Side-chain swaps in a minibinder against a Rathayibacter enzyme related to lactoylglutathione lyase

The binder covered a largely nonpolar surface on the target, formed by a proline-rich loop, the neighbouring strands and a short helix. The target was an enzyme related to lactoylglutathione lyase from an unclassified Rathayibacter, possibly a single domain of it, and the binder was a 77-residue minibinder. All structures and binding changes reported here were predicted by computation, not observed in experiments.

Target sequence: MSFTSLRIVTDDLEGLVAFYEKVIGRPAERPAPVFAQFTGAGATLAIAHTATVGMLHGAVAPASNHSVLLEFEVADVDRAFTELGPGSEDVVLAPTTMPWGNRSALVRDPDGNVVNLFSRPARPGPPPTPSSGHDR

Starting binder sequence: MSKKERSKRLTEASVEAARLFAIANGGDVTEDNPAKMMPPLSEPGVVLIQFEKKGKIKIIKVPIKKFRKLIEELFNQ

Structure prediction before any mutation:
């Protein structure tokens, strides 16, 4: 068994696609106008229009996720946050070093899904030794 | 045409394309029981279309190129 994909069902497909293209840093694959996906070394993030699931009221609803965070490990949280440029109303947490050591920023996508951009702490190491022999 | 209007029309054309493929395969498609679409997550190059036929759930595989072509034809009507 493997975790294959997470699929977001939305009425604002192009808005979500634009958001995740910025987060991920590459264009989405578009198998059809009602689908988008980001494939990678692990699971796929998929985005599909509500039209693809029919009239499944109550079973799957757009913009109603209150419990699942989408988490993306990035090299530089502060830079990723700045380049994403979220409006103030979409910032849940500006870049912050958490008590467990990760750097984290939490932002809402256009449907209100909370997205965690995080990096793990670099292992501490000595500063590079100066090459000249001066001590400064 | 605005980007929002274009997206809406493409979505409507996609739904109609799925309906037409289902009907061509004997599907009992209604507004209350529409054809459903699955992306090519586990089977690249196809869209899965699910519909009811005589009280049973049927799934067909439609090549993505064929599905897109019908969407374009419907969009341009």
């Amino acid at each position: 068994m493997s975790f294959t994909s997470l699929r977001i069902v939305t009425d604002d497909l192009e808005g979500l696609v634009a958001f995740y293209e910025k987060v991920i840093g590459r264009p989405a694959e578009r198998p059809a106008p009602v689908f988008a996906q980001f494939t990678g070394a692990g699971a796929t993030l998929a985005i599909a229009h509500t039209a693809t699931v029919g009239m499944l009221h109550g079973a799957v609803a757009p913009a109603s996720n209150h419990s699942v965070l989408l988490e993306f490990e990035v090299a530089d949280v502060d830079r990723a946050f700045t380049e994403l440029g979220p409006g103030s109303e979409d910032v849940v947490l500006a870049p912050t070093t958490m008590p467990w050591g990760n750097r984290s920023a939490l932002v809402r996508d256009p449907d209100g899904n909370v997205v965690n951009l995080f990096s793990r702490p670099a292992r501490p190491g000595p500063p590079p030794t100066p090459s000249s022999g001066h001590d400064r | 045409m605005s980007k929002k209007e274009r997206s809406k029309r493409l979505t409507e054309a996609s739904v109609e394309a799925a309906r037409l493929f289902a009907i061509a395969n004997g599907g009992d498609v209604t507004e209350d029981n529409p054809a459903k679409m699955m992306p090519p997550l586990s089977e690249p190059g196809v869209v899965l279309i699910q519909f009811e036929k005589k009280g049973k759930i049927k799934i067909i595989k439609v090549p993505i190129k064929k599905f897109r072509k019908l969407i374009e034809e419907l969009f341009n009507q």

In the starting model, the binder's two helices flanked the target loop running from R30 to V34. The binder's first strand lay against target T52 and V53, and the loop after that strand reached target P31, F35 and A46. Each variant was made from the best design so far, called the parent, and compared with it.

(1) The variant with Q to K at position 50, modelled in complex with the target, was seemingly a weaker binder. Q50, on the binder's second strand, had made no steady contact with the target, yet with lysine the complex could not be modelled reliably. The swap added a positive charge, but the contacts did not explain the decline. The starting design remained the parent.

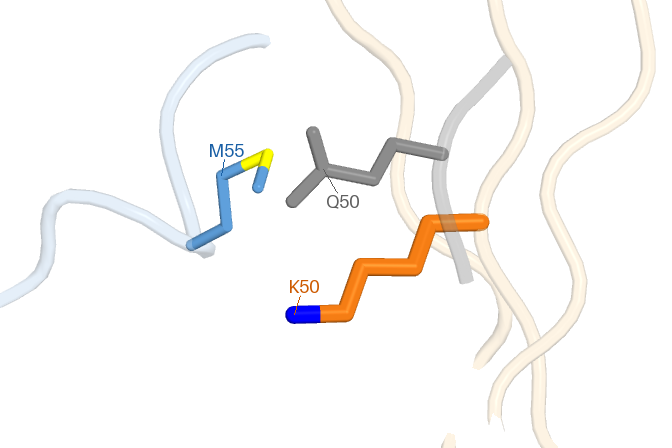
Q to K at position 50 near target M55, with the old side chain in gray, the new one in orange and the target's residues in blue. Each close-up shows one of several predicted models, with close polar atoms joined by dashes; some don't hold up in repeat predictions, and the text doesn't count them.

(2) The predicted effect on binding of three joint swaps, E to L at position 31, L to I at position 41 and I to M at position 64, was about neutral. Binder loop position 31 had no lasting contact in either form. Loop position 41 moved from target A46 to R7, and position 64, in the second helix, kept target P31 and added F35. The backbone of binder P39 gained a hydrogen bond to target R7, while binder P40 and R68 stopped packing against target P31. Gains and losses may have cancelled, and the parent was kept.

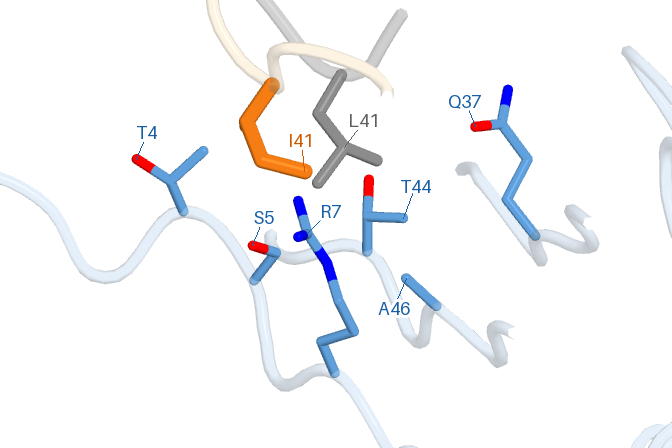
L to I at position 41, with target R7, Q37, T44 and A46 among the residues drawn.

(3) The form of the binder with S to M at position 14 was predicted to grip the target far less tightly. S14, in the first helix, had rested against target V34, and the methionine variant had no dependable placement on the target. A long side chain probably could not fit where the helix passed close to the target loop. The swap was discarded.

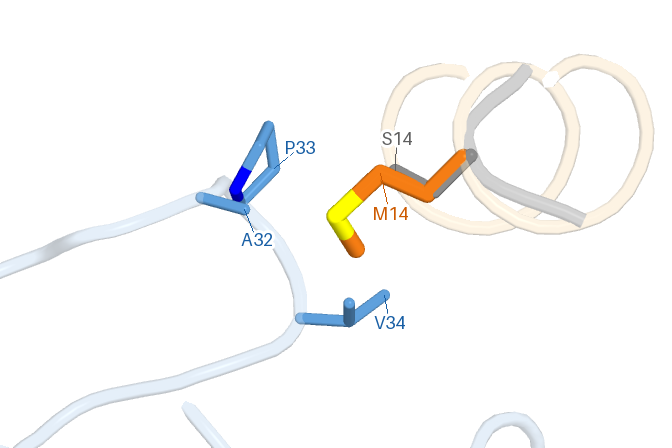
S to M at position 14, laid onto the parent's pose, with target A32, P33 and V34.

(4) With M to V at position 37, the modelled binder appeared weaker. M37, on the first strand, had packed against target T52 and shared a backbone-to-backbone hydrogen bond with it. With valine, the binding arrangement became uncertain. Valine has the same backbone groups, so the likelier cause was a short, branched side chain that could not reproduce methionine's flexible reach. M37 was retained.

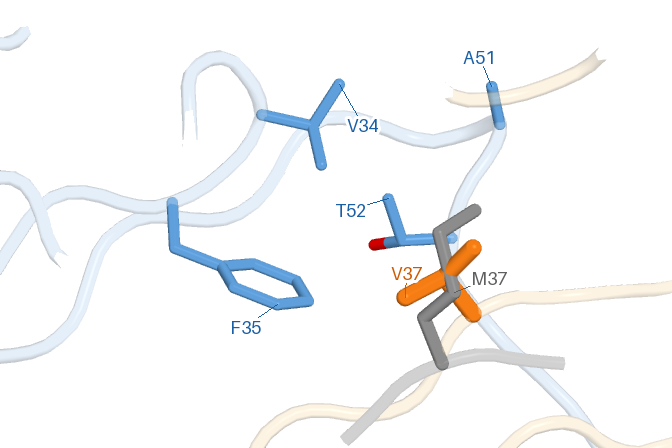
M to V at position 37, with target V34, F35, A51 and T52.

(5) The computed effect of F to L at position 67 on binding was negative. F67, in the second helix, had lain against A32 in the target loop, and the leucine variant yielded no trustworthy complex. Leucine is also nonpolar, but it may have lacked the broad, flat face needed to cover so small a residue. The parent was unchanged.

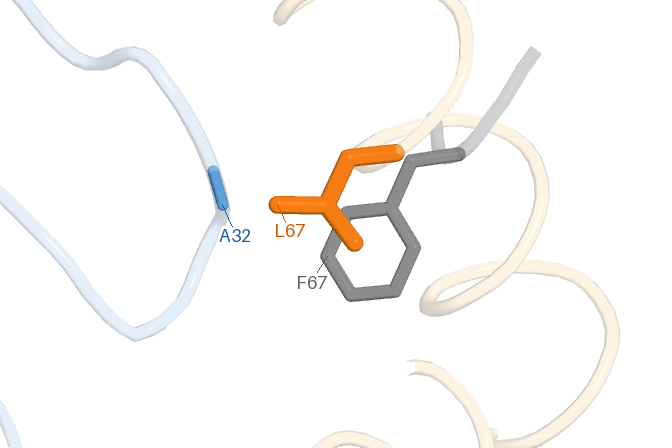
F to L at position 67, beside target A32.

(6) The form with F to M at position 67 was expected to hold the target far less tightly. The phenyl ring on target A32 gave way to a flexible chain, and again no convincing pose emerged. Since neither aliphatic replacement served, the rigid ring probably mattered, either at the interface or in bracing the binder's own fold. F67 stayed.

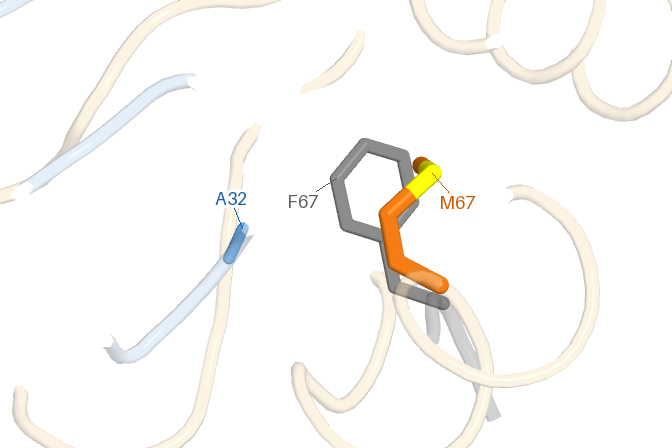
F to M at position 67, beside target A32.

(7) The variant with P to A at position 39 was, in the model, seemingly a stronger binder. Like proline, alanine at this loop position packed against target F35, and its backbone also hydrogen-bonded to target R7. Binder I64 gained contact with target F35, although binder P40 and R68 no longer packed on target P31 and binder L41 left target A46. Removing proline's ring may have let the loop settle more favorably. The bond to R7 was not a sufficient explanation, since it had also appeared in variant 2. This variant became the parent.

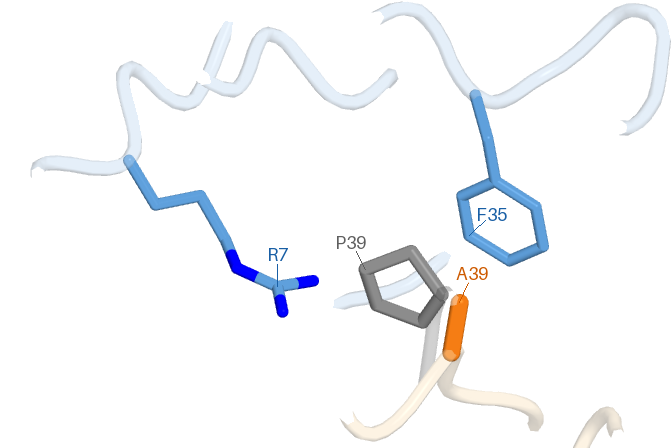
P to A at position 39, with target R7 and F35.

(8) The predicted effect of L to F at position 10 on binding was unfavorable. Both side chains reached from the first helix to target P33, so the ring won no new partner. Meanwhile binder T11 lost target V34 and binder F67 lost target A32, which suggested that the extra bulk eased both helices away from the target loop. The swap was not kept.

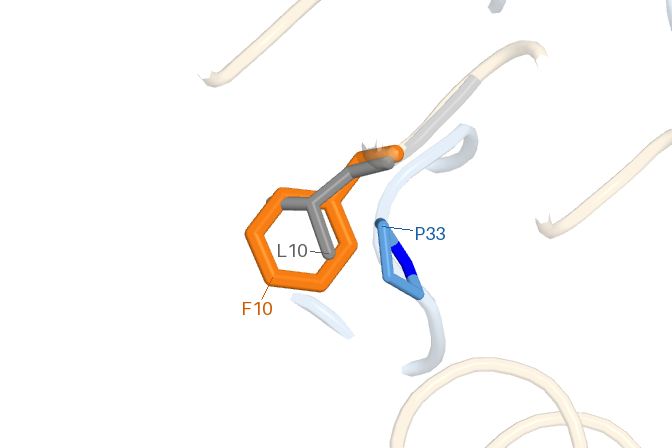
L to F at position 10, beside target P33.

(9) The form with I to L at position 64 gripped the target less tightly in the prediction. In this parent, I64 touched target P31, A32 and F35, whereas leucine touched only P31, and binder L41 picked up target T44. The two side chains are the same size, so leucine's different branching may have fitted poorly, though the contacts alone did not establish the cause. The parent stood.

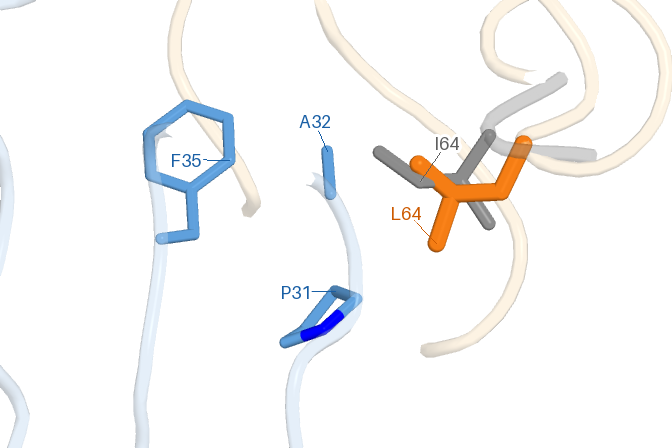
I to L at position 64, with target P31, A32 and F35.

(10) The variant combining A to L at position 13, K to Y at position 36 and I to A at position 64 was modelled as a stronger binder. Position 13, in the first helix, made no steady target contact before or after. On the first strand, K36 had touched target G54 in this parent, and tyrosine covered both G54 and M55, a nonpolar patch suited to a ring. A64 kept only target P31, as leucine had in variant 9, so that narrower contact was not in itself prohibitive. Binder R68 regained its packing on target P31 and a hydrogen bond to the backbone of target R30, and binder M37 exchanged target A51 for F35. Binder V47 and Q50 lost target F35 and M55, respectively. No single swap could be credited, and all three passed into the new parent.

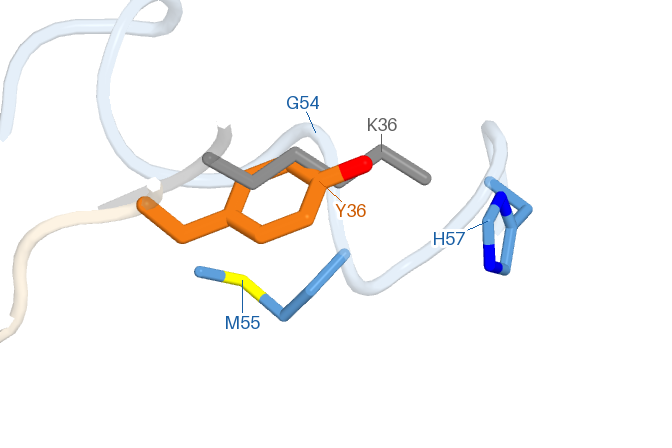
K to Y at position 36, with target G54, M55 and H57.

(11) The effect of A to W at position 39 on predicted binding was roughly neutral. In this parent, alanine contacted only target F35. Tryptophan spread across target A32, V34, F35 and T52, and its backbone bonded to target R7. Binder L41 gained target F35 and A46, and binder M37 shifted from target F35 to A51. However, binder A64 and F67 lost target P31 and A32, so the large indole may have displaced as much useful packing as it supplied. Alanine was left in place.

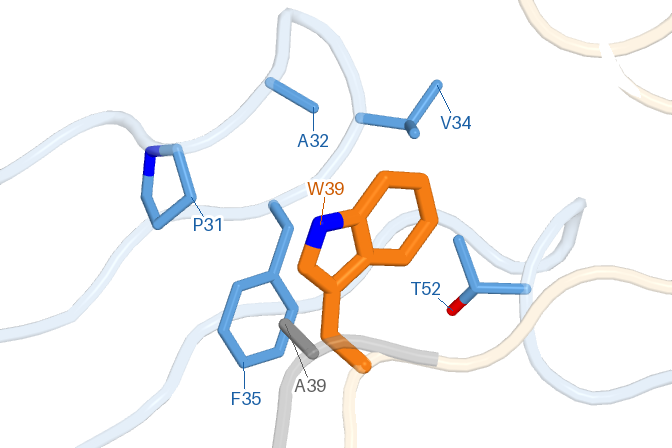
A to W at position 39, with target P31, A32, V34, F35 and T52.

(12) The form with T to G at position 11 was computed to grip the target about as tightly as the parent. T11, in the first helix, had packed against target V34 and H49, whereas glycine only grazed H49 and A51. The binder shifted, bringing its K3 against target E14, G15 and A18, while binder S14, M37 and A64 lost target V34, F35 and P31, respectively. The new contacts may have offset those losses. The swap was not adopted.

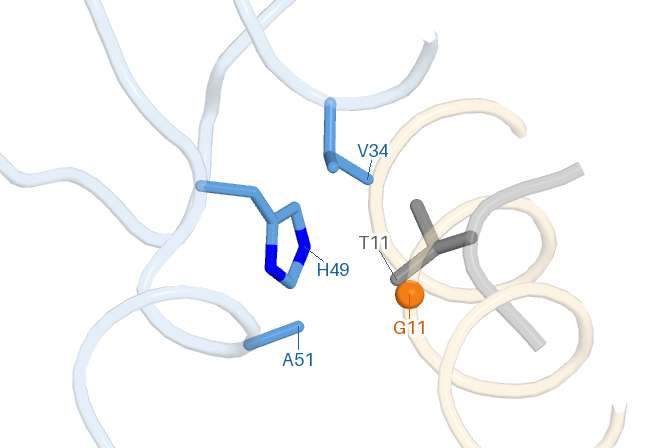
T to G at position 11, with target V34, H49 and A51.

(13) The variant with S to L at position 14, modelled with the target, was seemingly a much weaker binder. Serine had sat against target V34, and leucine, like methionine before it, left the binder without a reliable pose. Although V34 is nonpolar, there appeared to be too little room beside it for a large nonpolar partner. S14 was kept.

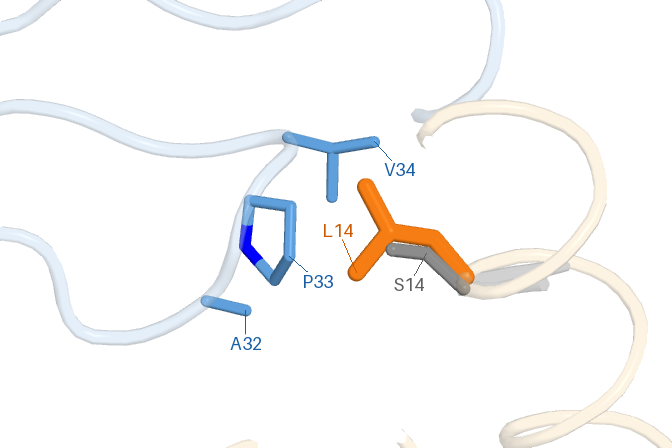
S to L at position 14, laid onto the parent's pose, with target A32, P33 and V34.

(14) The computed effect of Y to Q at position 36 on binding was essentially neutral. Glutamine kept tyrosine's contact with target M55 but not that with G54, and binder V47 gained target P31. An aromatic ring therefore seemed dispensable here, which cautioned against crediting it with the gain in variant 10. Y36 remained in the parent.

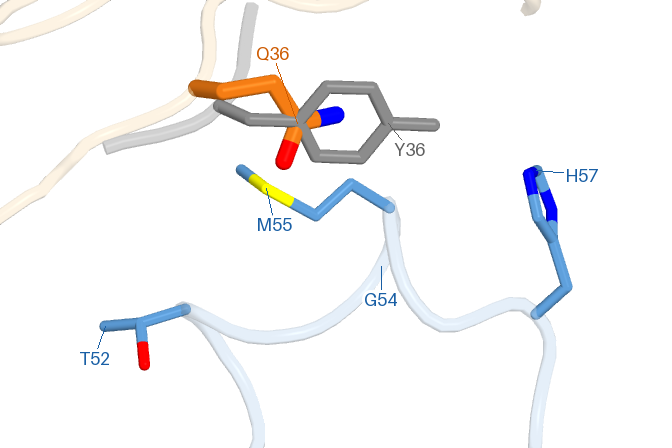
Y to Q at position 36, with target T52, G54, M55 and H57.

(15) The form with A to F at position 39 was predicted to grip the target more tightly. Where alanine had met only target F35, phenylalanine contacted P31, A32, V34, F35 and T52, and its backbone hydrogen-bonded to target R7. Binder L41 and M37 rearranged as they had with tryptophan, and binder R68 lost its bond to the backbone of target R30. This time, binder A64 and F67 kept their contacts. The smaller ring apparently filled this mostly nonpolar hollow without crowding out the second helix. This variant became the parent.

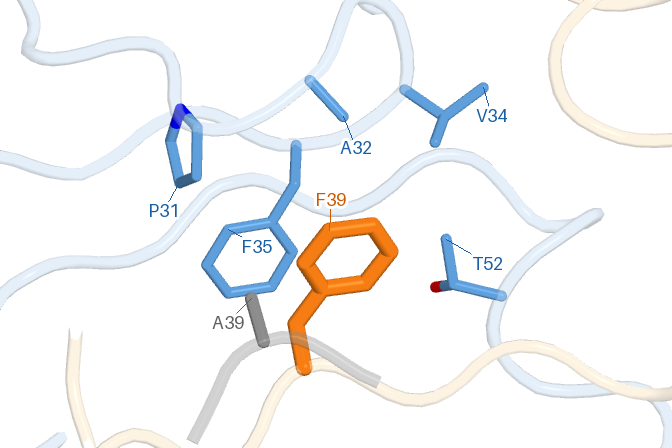
A to F at position 39, with target P31, A32, V34, F35 and T52.

(16) With T to I at position 11, the modelled binder seemed no different in strength. Isoleucine, branched like threonine, packed against the same target residues, V34 and H49. Together with the glycine result, this suggested a tolerant position at which the hydroxyl contributed little. The parent was retained.

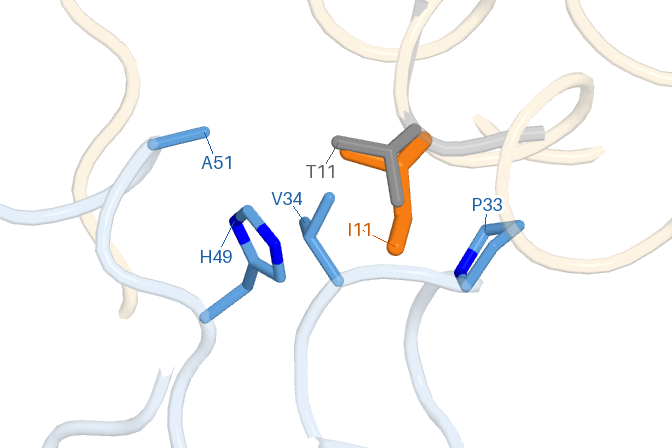
T to I at position 11, with target P33, V34, H49 and A51.

(17) The predicted effect of M to W at position 38 on binding was positive. M38, on the first strand, had touched only target M55, whereas tryptophan packed against R7, M55 and L56. Binder Y36 also gained target H57, while binder M37 lost target A51. The broad indole probably suited this site because it could lie against both the nonpolar helix residues and the long arginine side chain. The swap was carried forward.

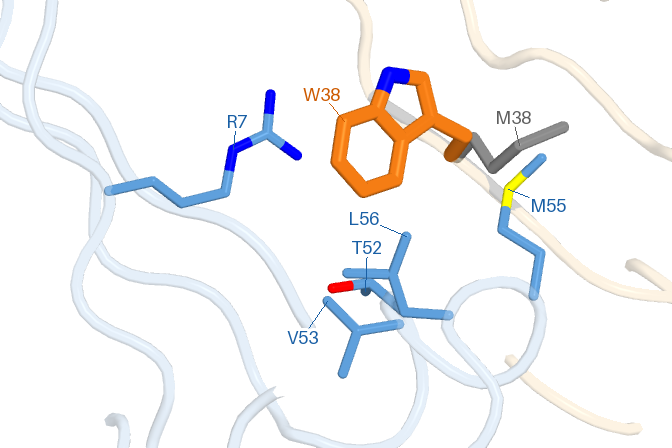
M to W at position 38, with target R7, T52, V53, M55 and L56.

(18) The form with S to V at position 14 was expected to grip the target far less tightly. Valine kept serine's contact with target V34 and added P33, so lost packing did not explain the result. Every replacement tried here was larger than serine and lacked its hydroxyl, and either crowding or the loss of that polar group could have been responsible. The swap was discarded.

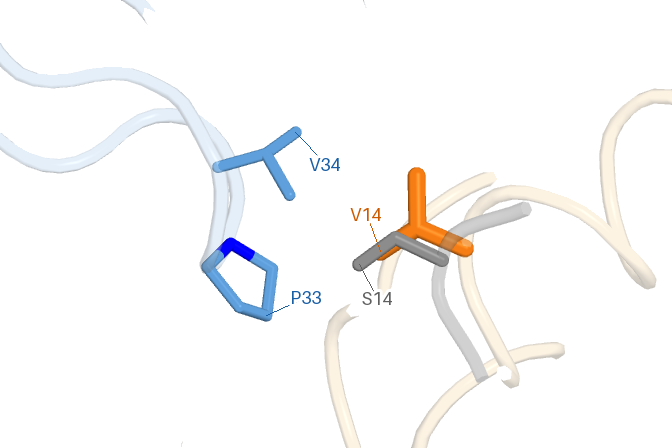
S to V at position 14, with target P33 and V34.

The best design overall was variant 17, which had a confidently modelled interface and was predicted to bind far better than the starting design. It carried A to L at position 13, K to Y at position 36, M to W at position 38, P to F at position 39 (by way of alanine) and I to A at position 64.

Final binder sequence: MSKKERSKRLTELSVEAARLFAIANGGDVTEDNPAYMWFPLSEPGVVLIQFEKKGKIKIIKVPAKKFRKLIEELFNQ

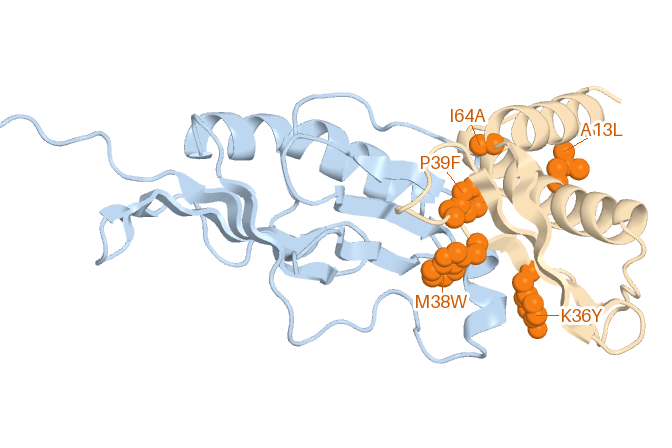
The whole final complex, with the target in pale blue, the binder in pale orange and the side chains that differ from the start as orange spheres.

For this target, the predictions favored a binder that enclosed the loop from P31 to V34, covered F35 and extended over T52, M55 and L56. Two aromatic residues anchored that arrangement. Binder F39 filled the space between the target loop, F35 and T52, with a backbone bond to target R7, and binder W38 covered target R7, M55 and L56. Beside them, the models preferred methionine at position 37 against target T52. On the helices, they preferred leucine at position 10 against target P33, serine at position 14 against target V34 and phenylalanine at position 67 against target A32. Binder L41, A64, R68 and I71 completed the interface, with R68 bonding to the backbone of target P31, while positions 11 and 36 tolerated quite different side chains.

Above all, the predictions argued against larger nonpolar residues at position 14 and aliphatic replacements for F67. They also disfavored phenylalanine at position 10, valine at 37, lysine at 50 and leucine at 64. Added bulk improved predicted binding where the target appeared to have room for it, and even at position 39, tryptophan offered nothing over alanine.